The binder, a nanobody, covers a patch of loop, strand and helix on an mRNA interferase from an Actinomycetota bacterium. All structures and binding outcomes here are computed, not measured. Residues are numbered sequentially along each chain, without an antibody numbering scheme.

Target sequence: MIYRRQVWLVSLDEETIGREQSGTRPALVLSNNDFNSRSNSGLVVIIPITTSIRPMASHVPVKQPEGGLMYDSSIMCEQVKSISTERLIRPFGTVSEATIGKVEEIISVLLELPF

Starting binder: QVQLQESGGGLVAAGGSLRLSCAASGNRFRFVTMGWYRQAPGKERELVASITLGGFTEYADSVKGRFTISRDNAKNTVYLAMASLKPEDTAVYYCAAGGGSRLLYPPDDEKSYNYWGQGTQVTVSS

A model of the two together, with the target as the first chain:
Amino acid sequence: MIYRRQVWLVSLDEETIGREQSGTRPALVLSNNDFNSRSNSGLVVIIPITTSIRPMASHVPVKQPEGGLMYDSSIMCEQVKSISTERLIRPFGTVSEATIGKVEEIISVLLELPF
Amino acid sequence: QVQLQESGGGLVAAGGSLRLSCAASGNRFRFVTMGWYRQAPGKERELVASITLGGFTEYADSVKGRFTISRDNAKNTVYLAMASLKPEDTAVYYCAAGGGSRLLYPPDDEKSYNYWGQGTQVTVSS
């Protein structure tokens, strides 16, 4: 079952272009549990995670072992995307409420959602 | 109109402490990056500390271990706690903030900041 705040290993190959992240990598599930459970869509909204730490305003740092990550990492909120659930390989763990809260704040800025 | 207002500057003896505050008004969205710059007479303005919405902090080497930046997103406020102050910390300190249009700039790049306060004087006496 796919839950919000989970970190999954995902496959992003073959449809990436430009500055989009590609390859097999961890990603944070951002879509809500009701959306994730709907079999008719087959979609999930995720944010890719990288070990290439840069102090970018659109990134949220996550220290191992949070989320089941093996290395200190960054959640790249500007890379938010919808993907097929078939791209989800296996779960790693779950990030804290504090971490998802920071992600939500950045996504709100990116999408101009009022606070 | 977005406005940034610094407070907490003043005269302090070497070894002393000050806490700068910067309150923002007029913005509809949270700032992605907030920071403090300083400029001493005859010198270029330099980054002192920065903090991102996601929680990254950076400090100039000359202030590491002595200064702490923090932010209160609910109050649109950034703080700079300054301890163990030295005469070379004497400068005008400016509050700076970046809106959503600055989301992809690194916090040590001045392009991250499109709003600036008027500055507050910090003077550290020997």
């Amino acid at each position: 079952m796919i839950y919000r705040r989970q970190v999954w290993l995902v496959s992003l190959d073959e449809e990436t272009i430009g500055r989009e992240q590609s390859g097999t990598r961890p990603a944070l599930v951002l879509s809500n549990n009701d959306f994730n459970s709907r079999s008719n869509s087959g979609l999930v909204v995720i944010i890719p995670i990288t070990t290439s730490i840069r102090p970018m305003a659109s990134h949220v740092p996550v220290k191992q072992p949070e989320g089941g990550l093996m290395y200190d990492s960054s959640i790249m909120c500007e890379q938010v995307k919808s993907i097929s659930t078939e791209r989800l390989i296996r779960p790693f763990g779950t990030v804290s409420e504090a971490t998802i809260g920071k992600v939500e704040e950045i996504i709100s800025v990116l999408l101009e959602l009022p606070f | 109109q977005v406005q940034l207002q610094e407070s907490g500057g003043g005269l302090v003896a070497a070894g002393g402490s000050l806490r700068l505050s910067c309150a923002a008004s007029g913005n509809r969205f949270r700032f992605v990056t907030m920071g403090w710059y300083r400029q001493a007479p005859g010198k270029e303005r330099e980054l002192v500390a920065s903090i991102t919405l996601g929680g990254f902090t950076e400090y100039a080497d000359s202030v590491k271990g002595r200064f702490t930046i923090s932010r209160d997103n609910a109050k649109n406020t950034v703080y700079l706690a300054m301890a163990s102050l030295k005469p070379e910390d004497t400068a005008v300190y400016y509050c700076a903030a970046g809106g959503g249009s600055r989301l992809l700039y690194p916090p040590d790049d001045e392009k991250s900041y499109n709003y600036w306060g008027q500055g507050t004087q910090v003077t550290v006496s020997s």

In the starting model, the binder's CDR2 and CDR3 flank the target loop from Pro55 to Ser58. The binder's Arg30, Leu53 and Asn73 meet a target helix at Glu105. This design is the first lead.

## Step 1: positions 56 and 58

Introducing Phe56 to Tyr and Glu58 to Val in CDR2 sharply lowers predicted binding. In the current lead, Phe56 covers the target's Ile53, Pro55, His59 and Pro61, and Glu58 also rests against that Pro55. The variant has no reliable pose, and the two mutations' effects cannot be separated.

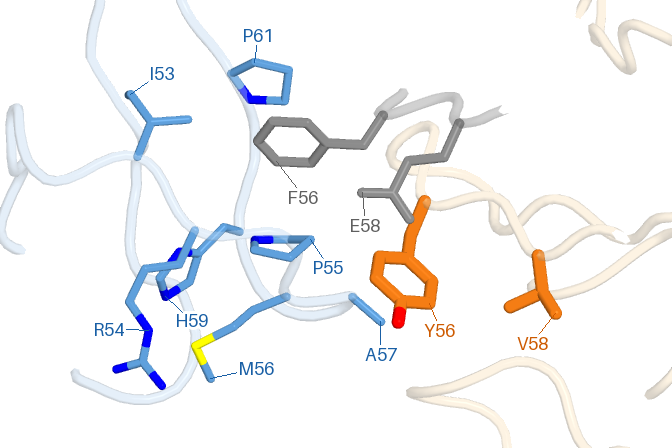
Phe56 to Tyr and Glu58 to Val near target Pro55, His59 and Pro61, with old side chains gray, new ones orange and target residues blue. Dashes in these pictures mark polar contacts in a single prediction; the text counts only contacts that most of the models share.

## Step 2: position 54

With Gly54 to Gln installed, the nanobody is predicted to be a far inferior binder. This CDR2 glycine lies just off the target's His59, Val60, Pro61, Lys102 and Ile106. No dependable pose remains, suggesting that glutamine does not fit or that the loop needs glycine's backbone freedom.

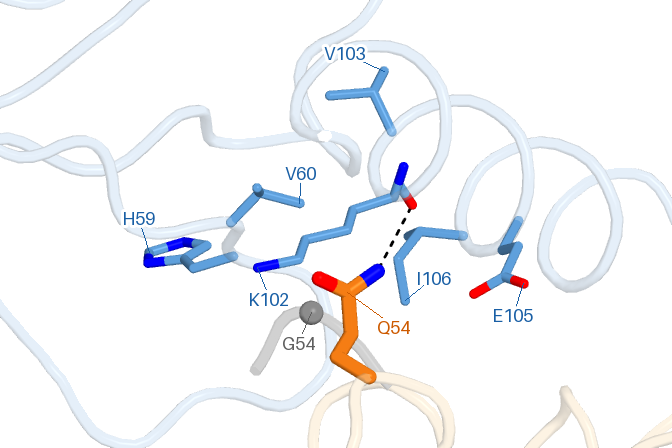
Gly54 to Gln beside target His59, Val60, Lys102 and Ile106.

## Step 3: positions 53 and 58

With Leu53 to Tyr and Glu58 to Lys in place, the modelled binder badly underperforms the current lead. Leu53 had rested against the target's helical Glu105 and Ile106, and the variant's pose is now uncertain. Either the bulkier ring or the charge reversal could be responsible.

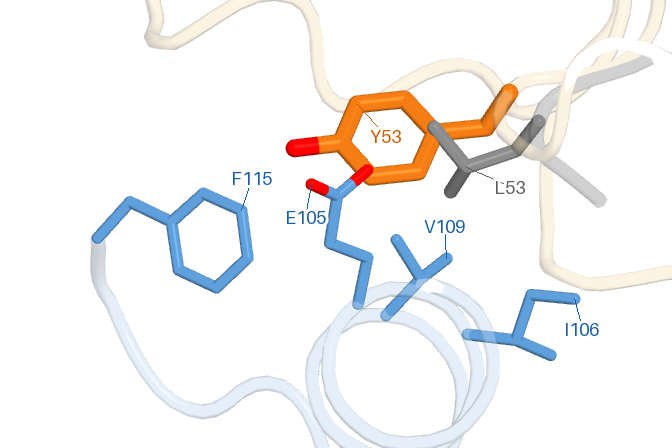
Leu53 to Tyr near target Glu105 and Ile106, with the variant laid onto the earlier pose.

## Step 4: positions 30, 56, 104 and 107

For Arg30 to Lys, Phe56 to Tyr, Leu104 to Ser and Pro107 to Leu, the computed verdict is a roughly equivalent binder. Lys30 keeps the salt bridge to target Glu105, and Tyr56 adds a hydrogen bond to target Ser74. Ser104 gives up target Glu78, while Leu107 reaches target Met56 as well as Pro55.

Tyr56 is tolerated here, which casts suspicion on the Glu58 mutation in step 1. The lead is unchanged.

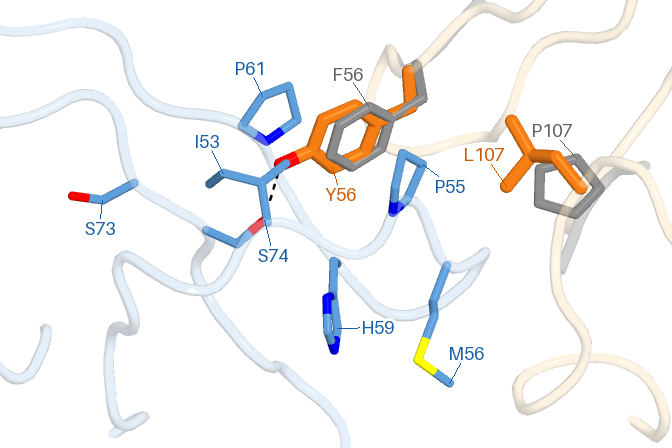
Phe56 to Tyr and Pro107 to Leu near target Pro55, Met56, His59 and Ser74.

## Step 5: position 114

After Asn114 to Asp, the binder shows a gain in predicted affinity and becomes the current lead. Neither residue makes lasting contact with the target, so the effect is probably indirect. Elsewhere in CDR3, Leu103 now meets target Ala57 and hydrogen-bonds through its backbone to target Ser58.

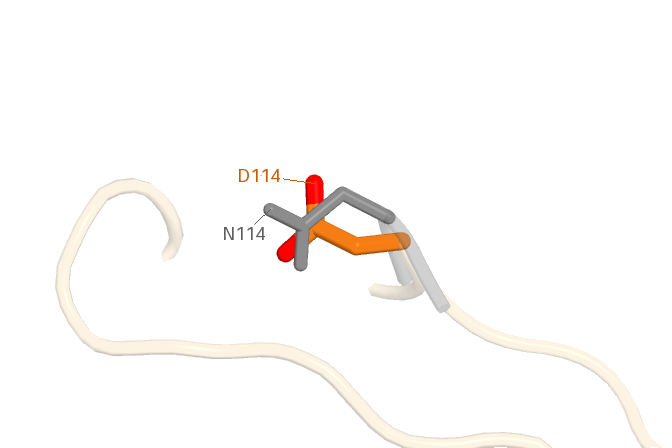
Asn114 to Asp, with no target residue close enough to be drawn.

## Step 6: positions 52 and 106

Introducing Thr52 to Phe and Pro106 to Glu lowers predicted binding. Thr52 touched target Ala57, whereas Phe52 also spreads over Pro55 and Met56 of that loop. Glu106 loses proline's slight contact there. Leu103's hydrogen bonding to target Ser58 disappears, so the ring may be displacing the binder, although either mutation could contribute.

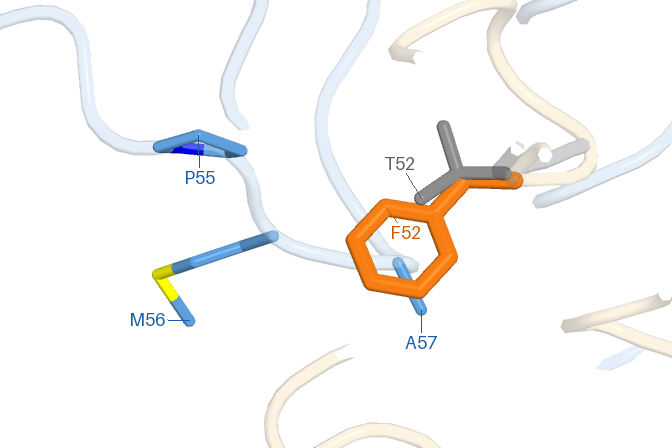
Thr52 to Phe beside target Pro55, Met56 and Ala57.

## Step 7: position 105

With Tyr105 to Ala installed, the design is modelled as a superior binder and takes the lead. The CDR3 tyrosine only grazed the target's Met56 and Ala57, and alanine still grazes the latter. Contacts do not explain the gain, though shedding an underused ring may help the loop settle.

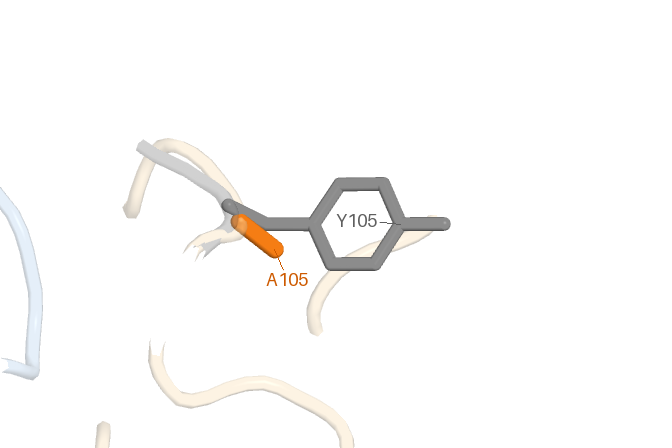
Tyr105 to Ala, with no target residue close enough to be drawn.

## Step 8: positions 31, 56, 100 and 107

With Phe31 to Leu, Phe56 to Val, Gly100 to Ala and Pro107 to Ile in place, the binder is predicted to outbind the current lead, and all four are carried forward. Positions 31 and 100 make little or no contact before or after. Val56 loses target Ile53 but still covers Pro55, His59 and Pro61.

Ile107 has the backbone NH that proline lacks, and it hydrogen-bonds to the backbone of target Pro55 while also touching target Ala57. The binder's Arg30 gains a hydrogen bond to target Ser108. These bonds plausibly help, but no mutation is isolated.

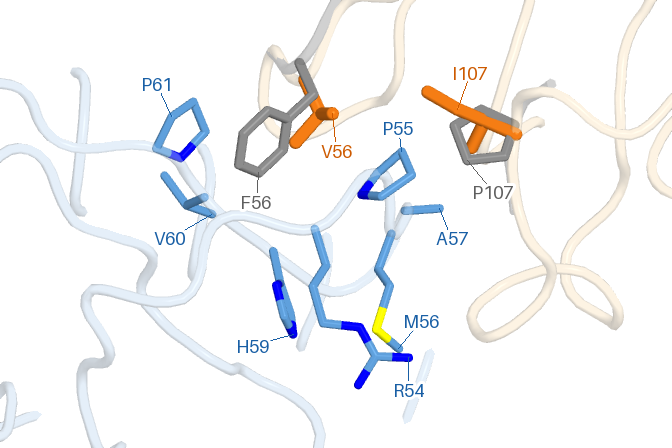
Phe56 to Val and Pro107 to Ile along target Pro55, Ala57, His59 and Pro61.

## Step 9: position 28

For Arg28 to Pro, the computed verdict is an impaired binder. This CDR1 arginine only brushed target Phe115, and proline makes no steady contact. Nearby Arg30 loses its hold on target Ser108, suggesting that proline constrains CDR1 unfavorably.

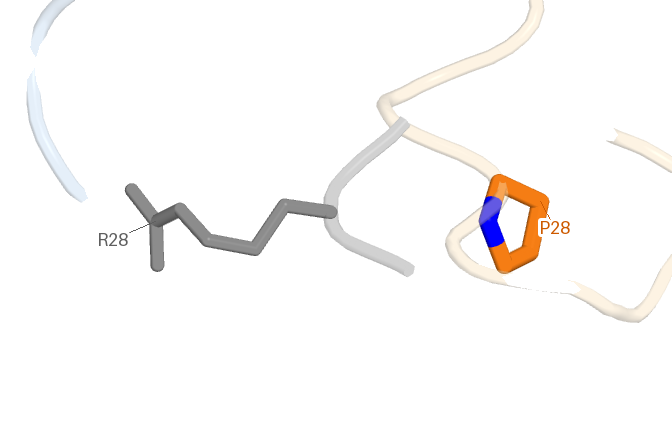
Arg28 to Pro, with the old binder laid onto the new pose and no target residue close enough to be drawn.

## Step 10: positions 29, 32, 56 and 107

After Phe29 to Leu, Val32 to Tyr, Val56 to Trp and Ile107 to Met, the binder shows a large loss in predicted affinity. No reliable pose emerges. Val32 sat against the target's Ala57 and Val109, and Val56 against its Pro55, His59 and Pro61. Large rings could crowd either site, but the cause is unresolved.

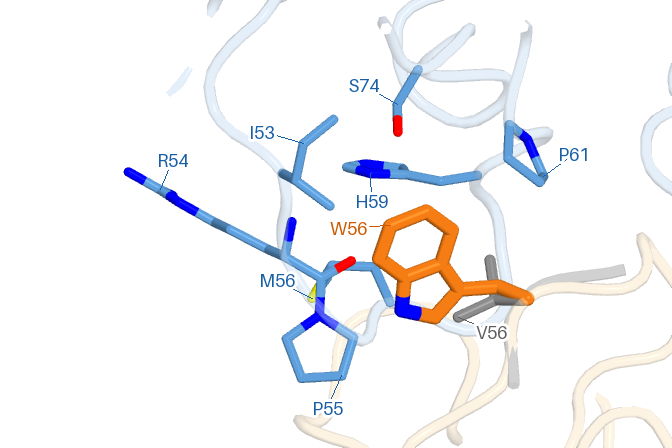
Val56 to Trp near target Pro55, His59 and Pro61.

## Step 11: positions 52 and 107

Introducing Thr52 to Gly and Ile107 to Pro greatly lowers predicted binding. Gly52 retains little contact with target Ala57, and Pro107 still touches target Pro55 but cannot donate the backbone hydrogen bond. Arg30 also leaves the target's Ser108 and Leu113 for Glu105. The result fits a role for the bond at 107, though glycine may share the blame.

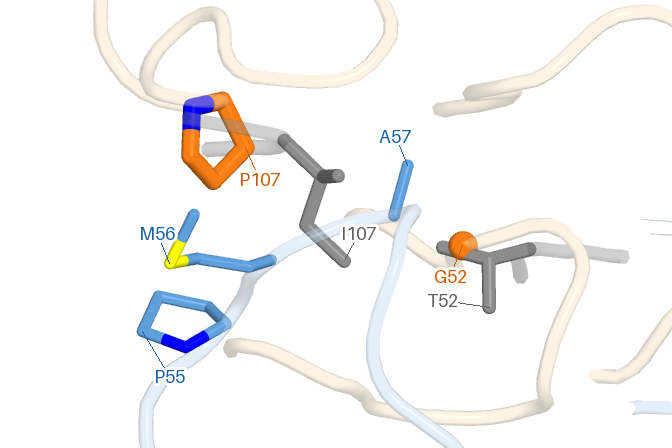
Ile107 to Pro and Thr52 to Gly beside target Pro55, Met56 and Ala57.

## Step 12: positions 29 and 103

With Phe29 to Leu and Leu103 to Ile installed, the design is predicted to be about equivalent, and the lead stands. Either residue at 29 only skims target Phe115. Like leucine, Ile103 nestles among the target's Ala57, Ile106, Val109 and Leu110 and bonds to its Ser58 backbone. This hydrophobic site apparently accepts either isomer.

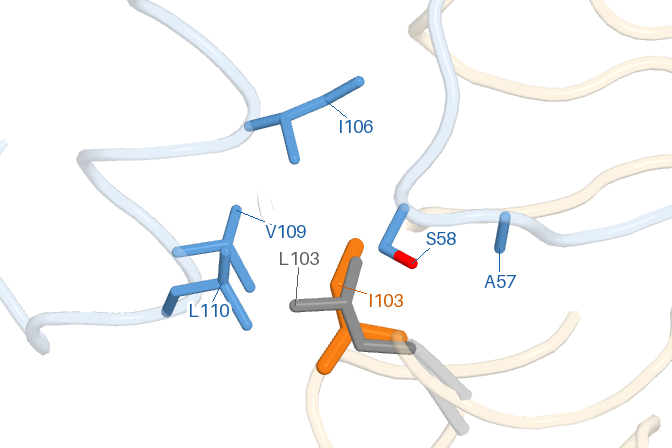
Leu103 to Ile among target Ser58, Ile106, Val109 and Leu110.

## Step 13: position 103

With Leu103 to Trp in place, the modelled binder falls far below the current lead. Leucine's contacts between the target's loop and helix give way to an uncertain pose. Since isoleucine fits, the indole ring is probably too large.

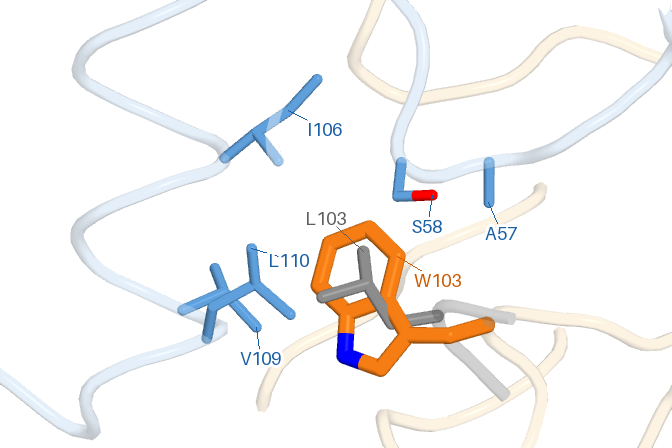
Leu103 to Trp among target Ser58, Ile106, Val109 and Leu110.

## Step 14: position 106

For Pro106 to Arg, the computed verdict is an improved binder, which becomes the current lead. Arginine lies against target Pro55, which proline only grazed, and the binder's Ala105 gains a backbone hydrogen bond with target Ala57. Removing proline's constraint may let CDR3 follow the target loop more closely.

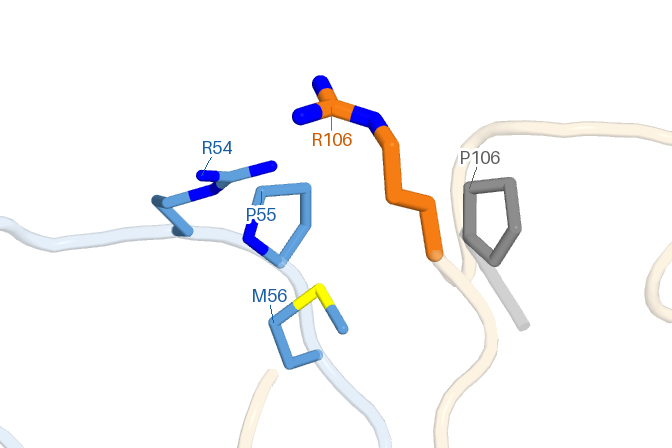
Pro106 to Arg beside target Arg54, Pro55 and Met56.

## Step 15: positions 52 and 112

After Thr52 to Ser and Ser112 to Ala, the binder shows a gain in predicted affinity, and both mutations are kept. Ser52 touches target Ala57 more lightly than threonine did and skims target His59. CDR3 position 112 has no steady contact either way. The contacts offer no clear explanation.

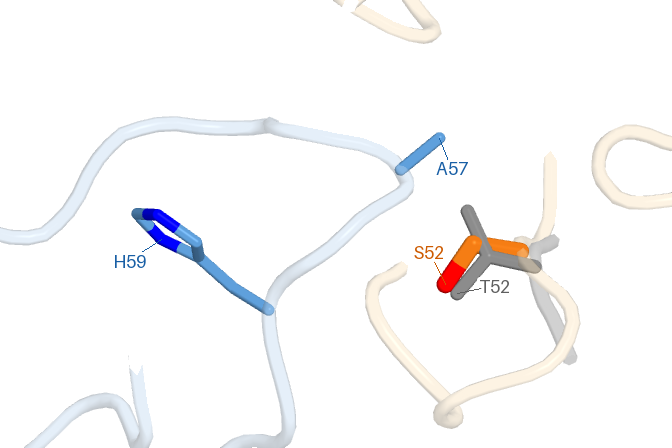
Thr52 to Ser near target Ala57 and His59.

## Step 16: positions 52 and 104

Introducing Ser52 to Phe and Leu104 to Lys sharply lowers predicted binding. Phe52 presses on the target's Met56 and Ala57. Lys104 leaves target Glu78 for Met56 and forms no salt bridge. The binder's Val56 and Glu58 lose target His59 and Pro55, respectively. As in step 6, a ring at 52 may push CDR2 away, though it is again not tested alone.

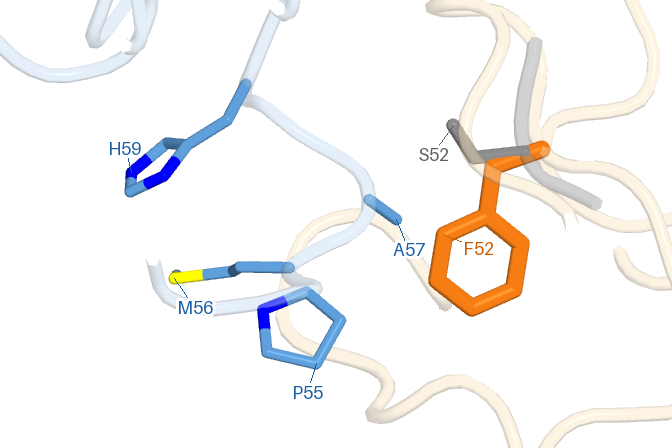
Ser52 to Phe near target Met56, Ala57 and His59.

## Step 17: position 106

With Arg106 to Tyr installed, the design is modelled as about equivalent and is not adopted. Tyrosine keeps target Pro55 and adds the neighboring Arg54 and Met56, without clear benefit. Arginine's positive charge therefore seems dispensable.

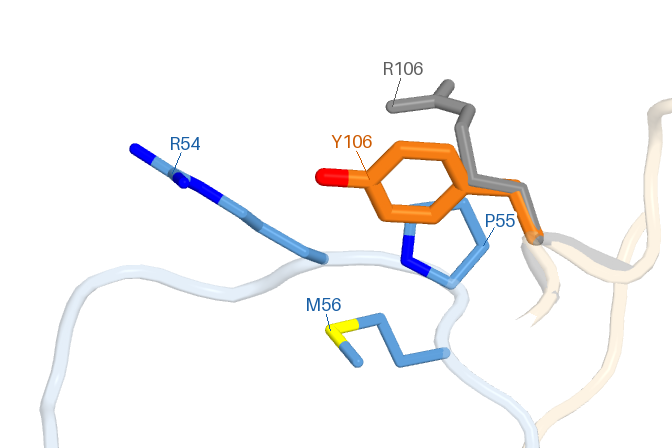
Arg106 to Tyr beside target Arg54, Pro55 and Met56.

## Step 18: position 104

With Leu104 to Met in place, the binder is predicted to roughly match the current lead, which is retained. Both nonpolar side chains rest against target Glu78, consistent with a contact that needs no exact shape.

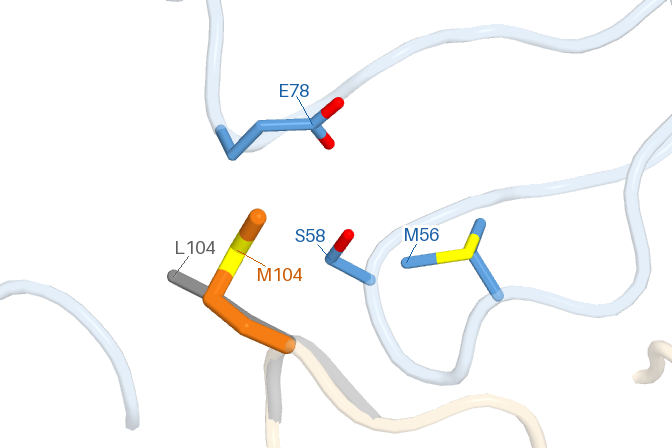
Leu104 to Met near target Met56, Ser58 and Glu78.

## The resulting design

The best design comes from step 15 and carries the mutations of steps 5, 7, 8, 14 and 15. It is predicted to bind far better than the start, with a confidently modelled interface.

Final binder: QVQLQESGGGLVAAGGSLRLSCAASGNRFRLVTMGWYRQAPGKERELVASISLGGVTEYADSVKGRFTISRDNAKNTVYLAMASLKPEDTAVYYCAAGGASRLLARIDDEKAYDYWGQGTQVTVSS

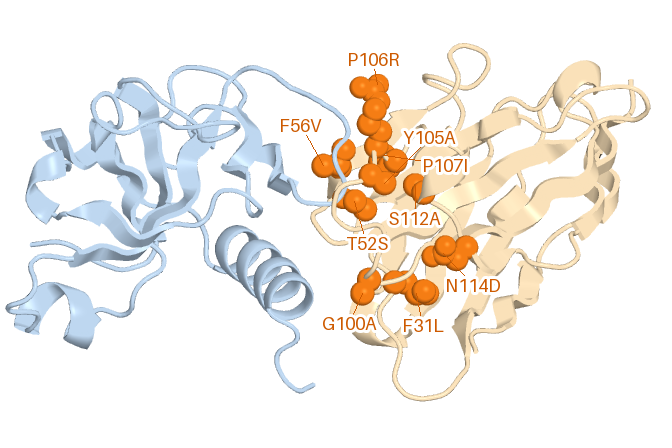
The whole final complex, with the target pale blue, the binder pale orange and side chains that differ from the start as orange spheres.

The predictions favor a CDR3 that follows the target's loop backbone, with binder residues 103, 105 and 107 hydrogen-bonded to target Ser58, Ala57 and Pro55, respectively. They favor leucine or isoleucine at 103, alanine at 105, arginine or tyrosine at 106, and isoleucine at 107. Leucine or methionine serves at 104.

In CDR2, the favored pattern is serine at 52, glycine at 54 and a hydrophobic residue such as valine at 56, with Leu53 and Glu58 retained. Along the target's helix and tail, the binder's Arg30 bonds to Ser108 and the Leu113 backbone, its Val32 meets Val109, and its Asn73 bonds to Glu105.

The models argue against tryptophan at binder position 103, glutamine at 54 and proline at 28. Less certainly, because these were tested in combinations, they disfavor phenylalanine or glycine at 52, tyrosine at 32 or 53, tryptophan at 56, replacing Glu58 and restoring proline at 107.